Scientist: Our target is a Rap1a immunity protein domain-containing protein from Alphaproteobacteria, and what we have may be just one domain of it.
Target sequence: MEGRDRYTYVAGIVEGLAHARFVKDAKDTQGRACIYTWFYNDKATIQKIYEAFERYPGTLPGAIVGALAATKCGV
The starting binder is a minibinder of 84 residues.
Starting design: MKSLKEIKNKIKDLSLNSALFYLAEVAAEEGADLRELAMRLIEENRGDESLRKFFTELLGYVEAFLEYSPDEQKIAIEEAKKEN

The two are predicted to dock like this:
Amino acid sequence: MEGRDRYTYVAGIVEGLAHARFVKDAKDTQGRACIYTWFYNDKATIQKIYEAFERYPGTLPGAIVGALAATKCGV
Amino acid sequence: MKSLKEIKNKIKDLSLNSALFYLAEVAAEEGADLRELAMRLIEENRGDESLRKFFTELLGYVEAFLEYSPDEQKIAIEEAKKEN
Repeated sequence: MEGRDRYTYVAGIVEGLAHARFVKDAKDTQGRACIYTWFYNDKATIQKIYEAFERYPGTLPGAIVGALAATKCGV
Repeated sequence: MKSLKEIKNKIKDLSLNSALFYLAEVAAEEGADLRELAMRLIEENRGDESLRKFFTELLGYVEAFLEYSPDEQKIAIEEAKKEN
């Protein structure tokens, strides 16, 4: 999976996590907004995610991205 | 081995999220029960309304974190160390 396709794959994971957070927070938007800002408005985030994929090759990508989002945007 | 007073002094002025990951790291390093540590912080500080409230909220964060899978918990602790 290369370049734009890899980015789109990760963005799909992030969109799913953001929606799940919105549901978990009973329609409070703060956590979802944090996840969106973290991924789309911080240009370093995508590279941190790619590096985490390399650090944890035995862990599913969704779990890796979810854990990184938790460090930034809480649980 | 960190004492409860040492932990309190480190985390009482942090955000709840930062306090969570510090406490989770301490528990992992010492083989201690994360929920029990959070409960002991509440009990040891019952005489300080501000700290009791803070540590009570922290226990809520701990309980939410413990619902994550073991792999997610481990990764979150390790990656939080890089941000702090």
Where on the target does it sit?

Colleague: Mostly on helical residues, from Ala63 to Lys72, plus the chain end at Gly74 and Val75. Tyr56 and Thr59, in a loop, extend that surface. The middle is small and greasy: Ala63, Ala67, Leu68, Ala70. Charge surrounds it, with Arg21, Lys24, Lys48 and Arg55 positive and Asp25 negative. The binder covers this with helices 2, 4 and 5. Every structure and every binding change we discuss is a structure prediction model's judgement of the interface; none of it was measured in a lab.

Scientist: The first variant carries two substitutions in binder helix 5, Glu72Leu and Ile75Phe. What do the old residues touch?

Colleague: Glu72 rests against target Ala63, and Ile75 packs against Tyr56, Thr59 and Ala67. The pair is predicted to be severely damaging, so the template is unchanged. The model settles on no reliable placement, so there are no new contacts to read, and the two substitutions can't be separated here.

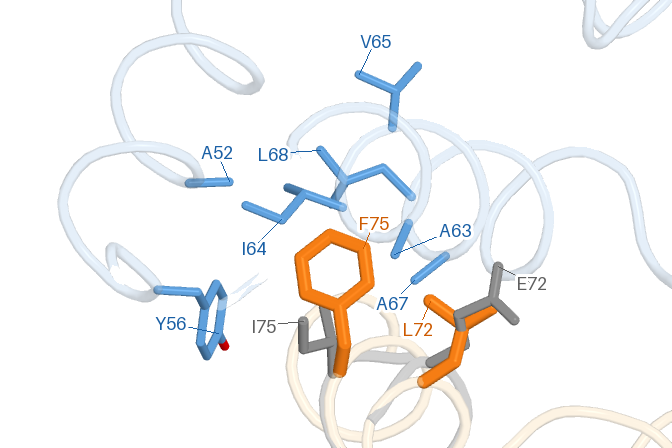
Glu72Leu and Ile75Phe laid onto the earlier design's pose, with the old side chains gray, the new ones orange and target residues including Tyr56, Ala63 and Ala67 blue. These views use one predicted model apiece and draw its polar contacts as dashes; the text goes by what most predictions agree on, which may be fewer bonds.

Scientist: Next, Asn17Ser in helix 2 together with Ile75Met. Asn17 hydrogen-bonds to the backbone of target Thr71, and Ile75 has the contacts you just listed. How does it rank?

Colleague: Far worse, and the template stays. Again the predicted pose is too uncertain to interpret. Serine is shorter than asparagine and might not reach that backbone, but methionine changed too, so the cause stays open.

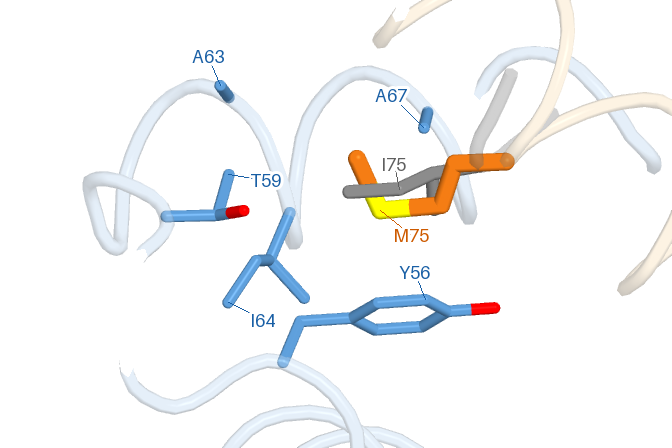
Ile75Met beside target residues Tyr56, Thr59, Ala63, Ile64 and Ala67.

Scientist: What about Ile75Val alone, which trims that side chain slightly?

Colleague: It is predicted to be tolerated, with computed binding about level, and the template isn't replaced. Valine keeps Tyr56 and Ala67 but loses Thr59, while binder Tyr61 now touches target Val75. Presumably valine is still greasy enough to serve in this pocket.

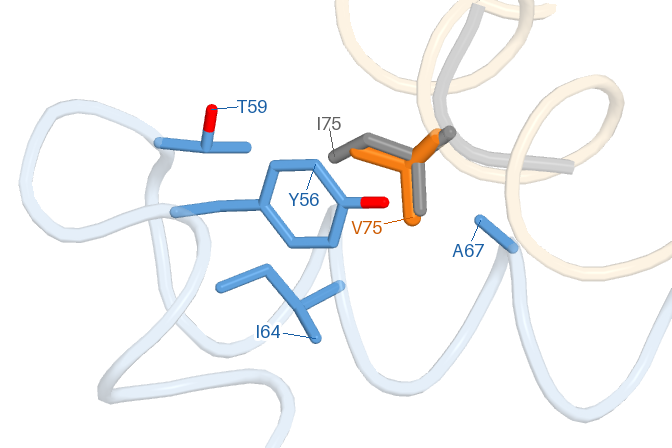
Ile75Val beside target residues Tyr56, Thr59, Ile64 and Ala67.

Scientist: Now Ile75Val again, joined by Tyr68Asp in the loop before helix 5. Tyr68 lies against target Ala70 and Val75.

Colleague: The predicted effect is strongly negative, and the template holds. No dependable pose emerges. Since Ile75Val alone is neutral, suspicion falls on Tyr68Asp: it probably puts a charge where an aromatic ring covered greasy residues.

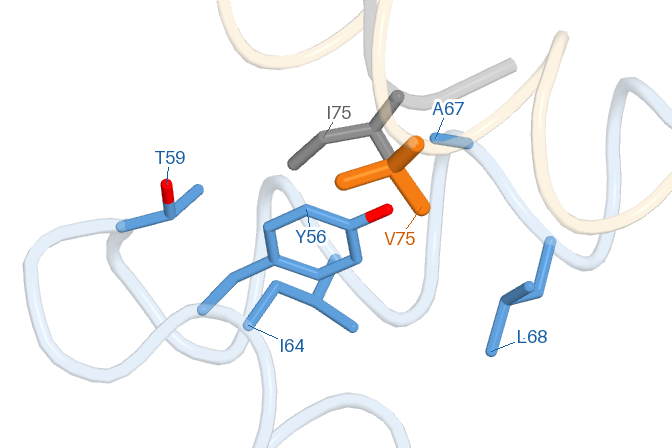
Ile75Val, from the variant that also carries Tyr68Asp, near target residues Tyr56, Thr59, Ile64, Ala67 and Leu68.

Scientist: And Ile75Phe by itself, without the change at Glu72?

Colleague: It is predicted to destabilize the complex badly, so the template remains. The contacts can't be read with confidence. Phenylalanine is greasy like isoleucine but larger, so size is the likelier problem. This substitution alone could account for the first variant's loss, which leaves Glu72Leu unjudged.

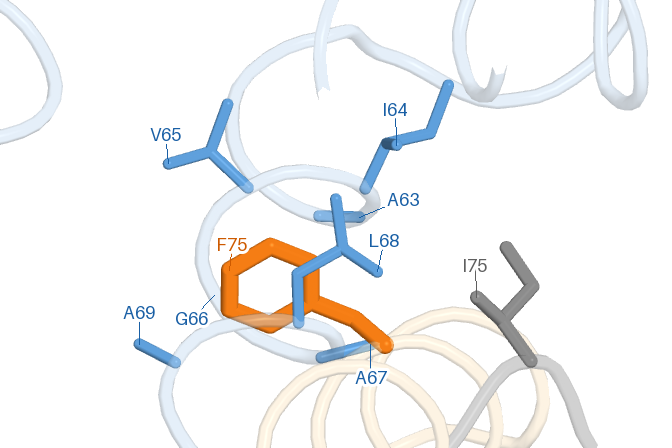
Ile75Phe laid onto the earlier design's pose, near target residues Ile64, Gly66, Ala67 and Leu68.

Scientist: Moving to helix 4: Tyr61His with Ala64Arg. Tyr61 scarcely meets target Val75, and Ala64 packs against it.

Colleague: This one ranks better, and it becomes the new template. Arg64 forms a salt bridge with target Asp25, hydrogen-bonds to the backbone of Val75, and packs on Lys24 and Val75. It also sits near the like charges of Arg21 and Lys24, yet the Asp25 pairing may outweigh that. His61 makes as little contact as Tyr61 did, though the pair was only tested together.

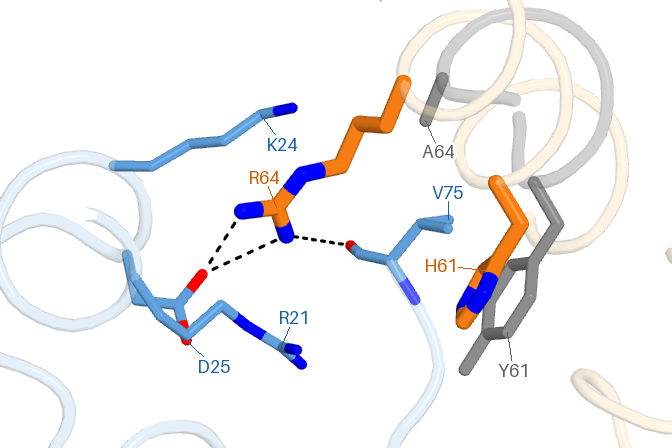
Tyr61His and Ala64Arg beside target residues Arg21, Lys24, Asp25 and Val75.

Scientist: From that template, Phe21Tyr in helix 2 and Arg64Gly. Phe21 packs on target Ala70 and Thr71.

Colleague: Computed binding goes down sharply; the template stands. Tyr21 keeps both contacts and adds a hydrogen bond to the backbone of Ala70. Gly64, however, hardly meets Val75, and binder Leu20 and Phe65 lose Val75 as well, while Ala76 loses Ala67. The missing arginine side chain is a plausible cause, but the pairing leaves that unproven.

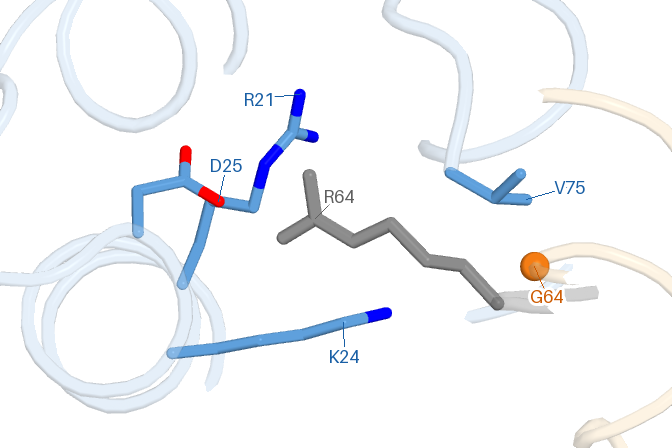
Arg64Gly beside target residues Arg21, Lys24, Asp25 and Val75.

Scientist: Then a charge reversal in helix 5, Glu72Lys. Glu72 touches only target Ala63.

Colleague: The substitution is predicted to be advantageous, and it is carried forward as the template, alongside His61 and Arg64. Lys72 packs on Ala63, Gly66 and Ala67. Elsewhere, Asn17 gains a hydrogen bond to the backbone of Ala70 and touches Gly74, and His61 now packs on Val75. Lysine's longer chain probably covers more of this small-residue surface.

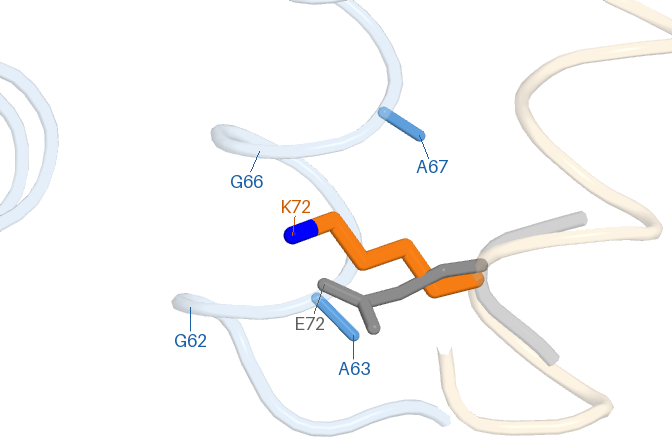
Glu72Lys beside target residues Gly62, Ala63, Gly66 and Ala67.

Scientist: Further along helix 5, Ala76Ile and Ala80Thr. Ala76 packs on target Ala67, and Ala80 has only a marginal contact with Thr71.

Colleague: Much worse in the predictions, so the template is kept. Ile76 actually gains Ala70 and Thr71, and Thr80 stays marginal. But Asn17 loses its hydrogen bonds to the backbones of Ala70 and Thr71, and Asp71 lets go of Thr59. The added bulk may disturb the close fit, though which substitution matters more is unclear.

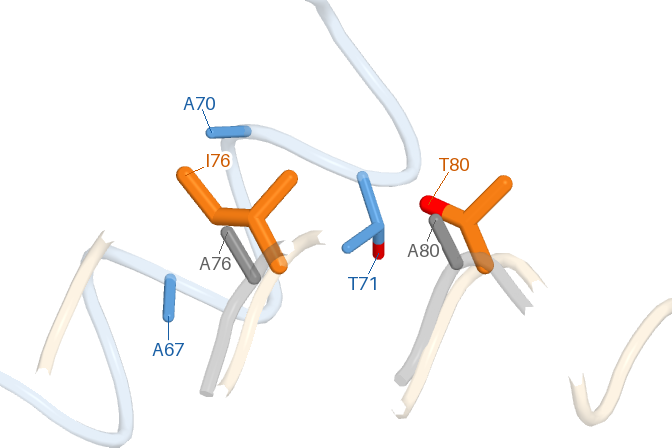
Ala76Ile and Ala80Thr beside target residues Ala67, Ala70 and Thr71.

Scientist: The same two positions, now Ala76Gly and Ala80Ile?

Colleague: This variant is also predicted to be highly damaging, and the template doesn't move. With no trustworthy pose, the contacts explain nothing, and neither substitution can be singled out.

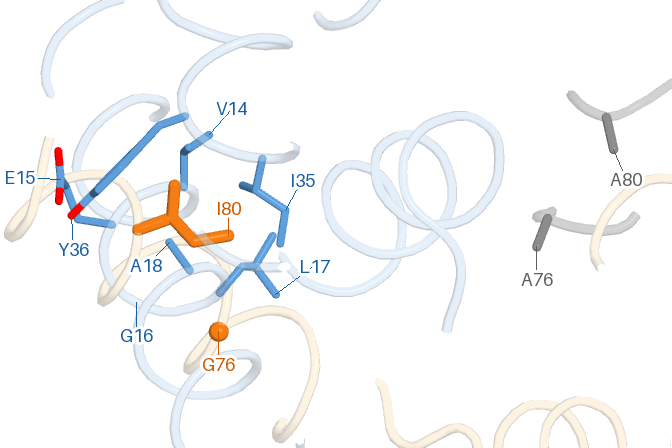
Ala76Gly and Ala80Ile laid onto the earlier design's pose, with target residues including Val14, Leu17, Ile35 and Tyr36 drawn.

Scientist: Here's Arg64Val on its own. In the template, Arg64 holds the Asp25 salt bridge, hydrogen-bonds to the backbones of Lys24 and Val75, and packs on both.

Colleague: The complex is predicted to be plainly less stable, so arginine stays in the template. Val64 still packs on Lys24 and Val75, and binder Ala80 picks up Thr71. What disappears is the salt bridge and the hydrogen bonds, which valine cannot make, and that likely explains the drop.

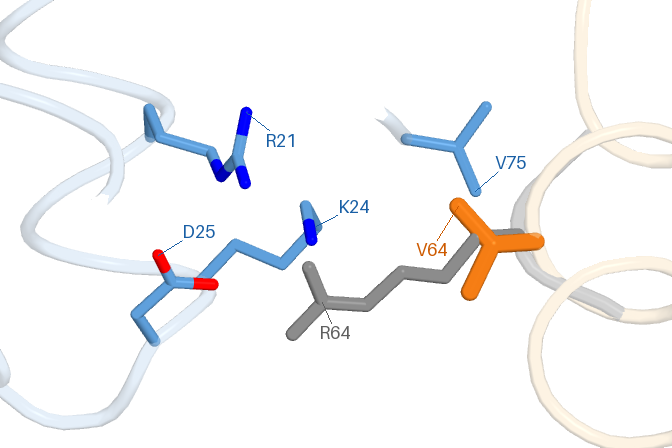
Arg64Val beside target residues Arg21, Lys24, Asp25 and Val75.

Scientist: Ser69Phe, in the loop, replaces a residue with no steady contact to the target. What follows?

Colleague: A large predicted loss; the template is retained. Phe69 does reach target Ala63, but Asp71 loses Thr59 and Glu79 loses its packing on Tyr56. A big ring here may shift its neighbours, costing more than one new contact returns.

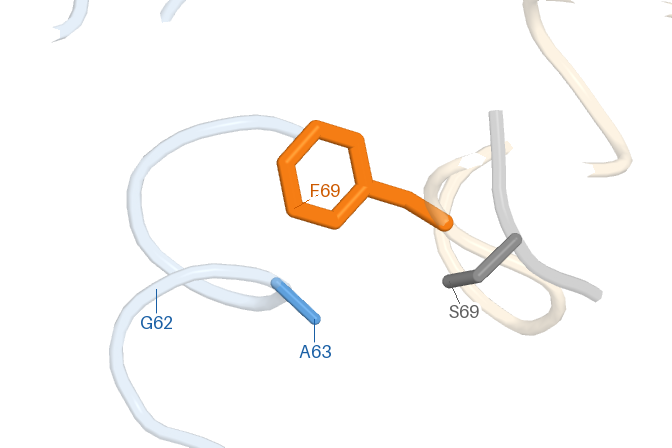
Ser69Phe beside target residues Gly62 and Ala63.

Scientist: Lys72Met with Ile75Val, then. Lys72 covers Ala63, Gly66 and Ala67, and Ile75 has its usual trio.

Colleague: It ranks about even with the template, which therefore stays. Met72 touches the same three residues as lysine. Val75 again keeps Tyr56 and Ala67 without Thr59, and Asp71 also loses Thr59. Side-chain length at position 72 seems to count for more than its charge.

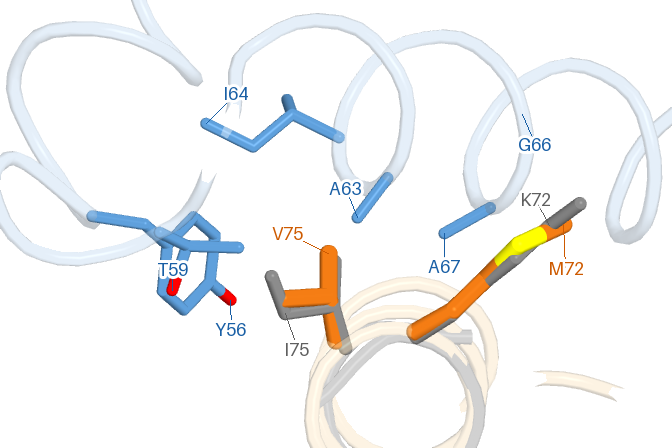
Lys72Met and Ile75Val beside target residues Tyr56, Thr59, Ala63, Gly66 and Ala67.

Scientist: Two aromatics next: Arg64Phe and Tyr68Trp, with Tyr68 still against target Ala70 and Val75.

Colleague: The predicted effect is heavily negative, and the template is unaltered. Phe64 packs on Lys24 and Val75, Trp68 keeps both of tyrosine's contacts, and Ile75 adds Ile64. Phenylalanine can't replace the salt bridge to Asp25, a likely part of the loss, but tryptophan's share is unknown.

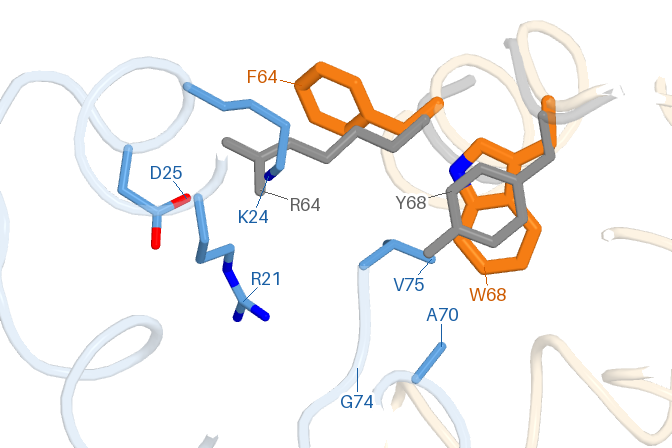
Arg64Phe and Tyr68Trp beside target residues Arg21, Lys24, Asp25, Ala70, Gly74 and Val75.

Scientist: Consider Phe21Leu with Glu79Asp. Phe21 packs on Ala70 and Thr71; Glu79 pairs with Arg55, hydrogen-bonds to Tyr56, and touches Tyr56 and Leu68.

Colleague: Computed binding falls a long way, leaving the template in place. The pose is too doubtful to show why. Both replacements are smaller than the originals, so lost reach is possible at either position.

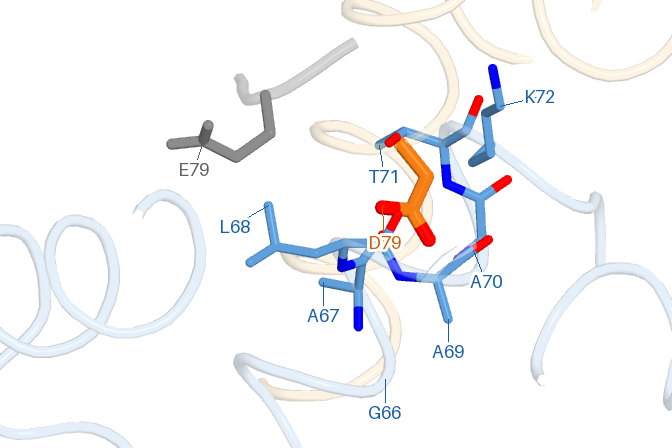
Glu79Asp laid onto the earlier design's pose, with target residues including Leu68, Ala70, Thr71 and Lys72 drawn.

Scientist: Glu67Tyr and Glu83Met remove two negative charges. Glu67 makes a salt bridge with target Lys24, while Glu83 only grazes Lys48.

Colleague: That ranks far worse, and the template persists. No new contacts can be trusted. Losing the charge pairing with Lys24 is a reasonable suspect, but the two substitutions were not separated.

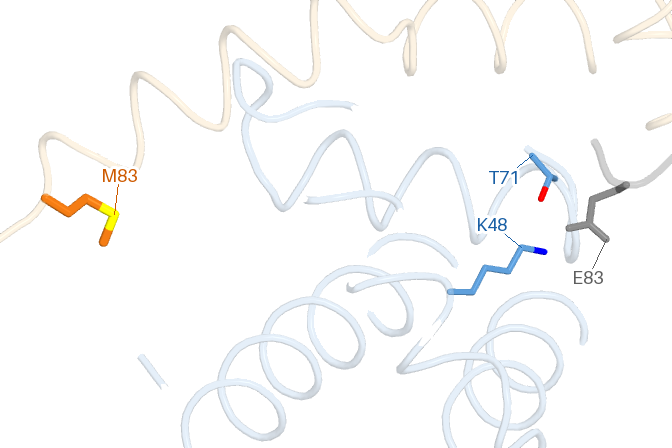
Glu83Met laid onto the earlier design's pose, near target residues Lys48 and Thr71.

Scientist: And Glu79Trp alone, giving up the Arg55 and Tyr56 interactions?

Colleague: No real change is predicted, so glutamate stays. Trp79 packs on Lys48, Ala52, Leu68 and Thr71. Nearby, Asp71 hydrogen-bonds to Thr59, Glu78 hydrogen-bonds to Tyr56, and Ala80 packs on Thr71. Broad aromatic packing apparently compensates for the lost polar contacts.

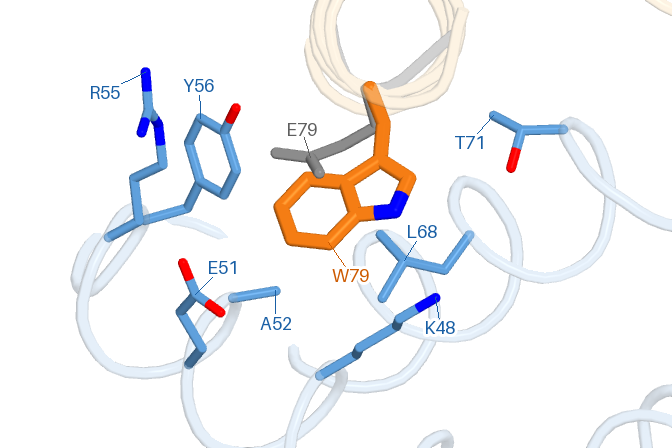
Glu79Trp beside target residues Lys48, Ala52, Arg55, Tyr56, Leu68 and Thr71.

Scientist: Which design is best overall?

Colleague: The template with Tyr61His, Ala64Arg and Glu72Lys, predicted to be far better than the start, with a confident modelled interface.
Final design: MKSLKEIKNKIKDLSLNSALFYLAEVAAEEGADLRELAMRLIEENRGDESLRKFFTELLGHVERFLEYSPDKQKIAIEEAKKEN

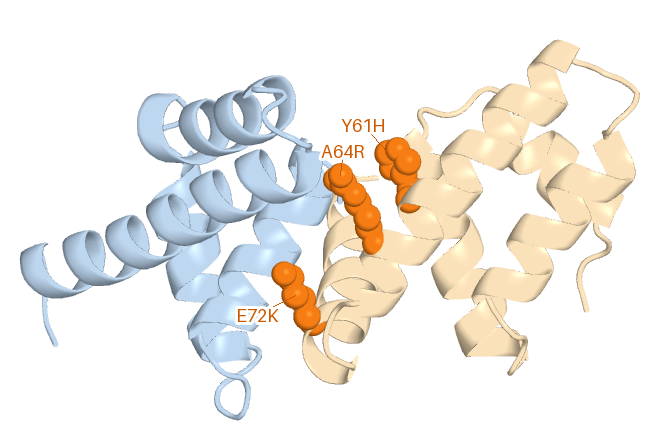
The whole final complex, with the target pale blue, the binder pale orange and the side chains that differ from the start as orange spheres.

Scientist: So what does this target want from a binder?

Colleague: The predictions favor a greasy centre with well-placed charges around it. At position 75, isoleucine or valine suits Tyr56 and Ala67, and phenylalanine is best avoided; methionine was tested only alongside Asn17Ser. Position 72 favors a long side chain over Ala63, Gly66 and Ala67: lysine ranks above glutamate, and methionine looks equivalent when paired with Ile75Val.

Position 64 favors arginine, which can pair with Asp25 and reach backbone near the chain end. Valine alone is worse there, and glycine and phenylalanine appear only in losing pairs. Glu67 offers a matching negative charge to Lys24, although its value wasn't isolated.

Keep Tyr68 against Ala70 and Val75, and avoid aspartate there. Keep Phe21 and Asn17 too, with less certainty, since their replacements always came with other changes. Position 79 accepts either glutamate or tryptophan. Small residues seem safest at 76 and 80, though those were only changed together, and even glycine at 76 was in a losing pair. Finally, avoid a bulky ring at 69: one extra contact is no gain if its neighbours lose theirs.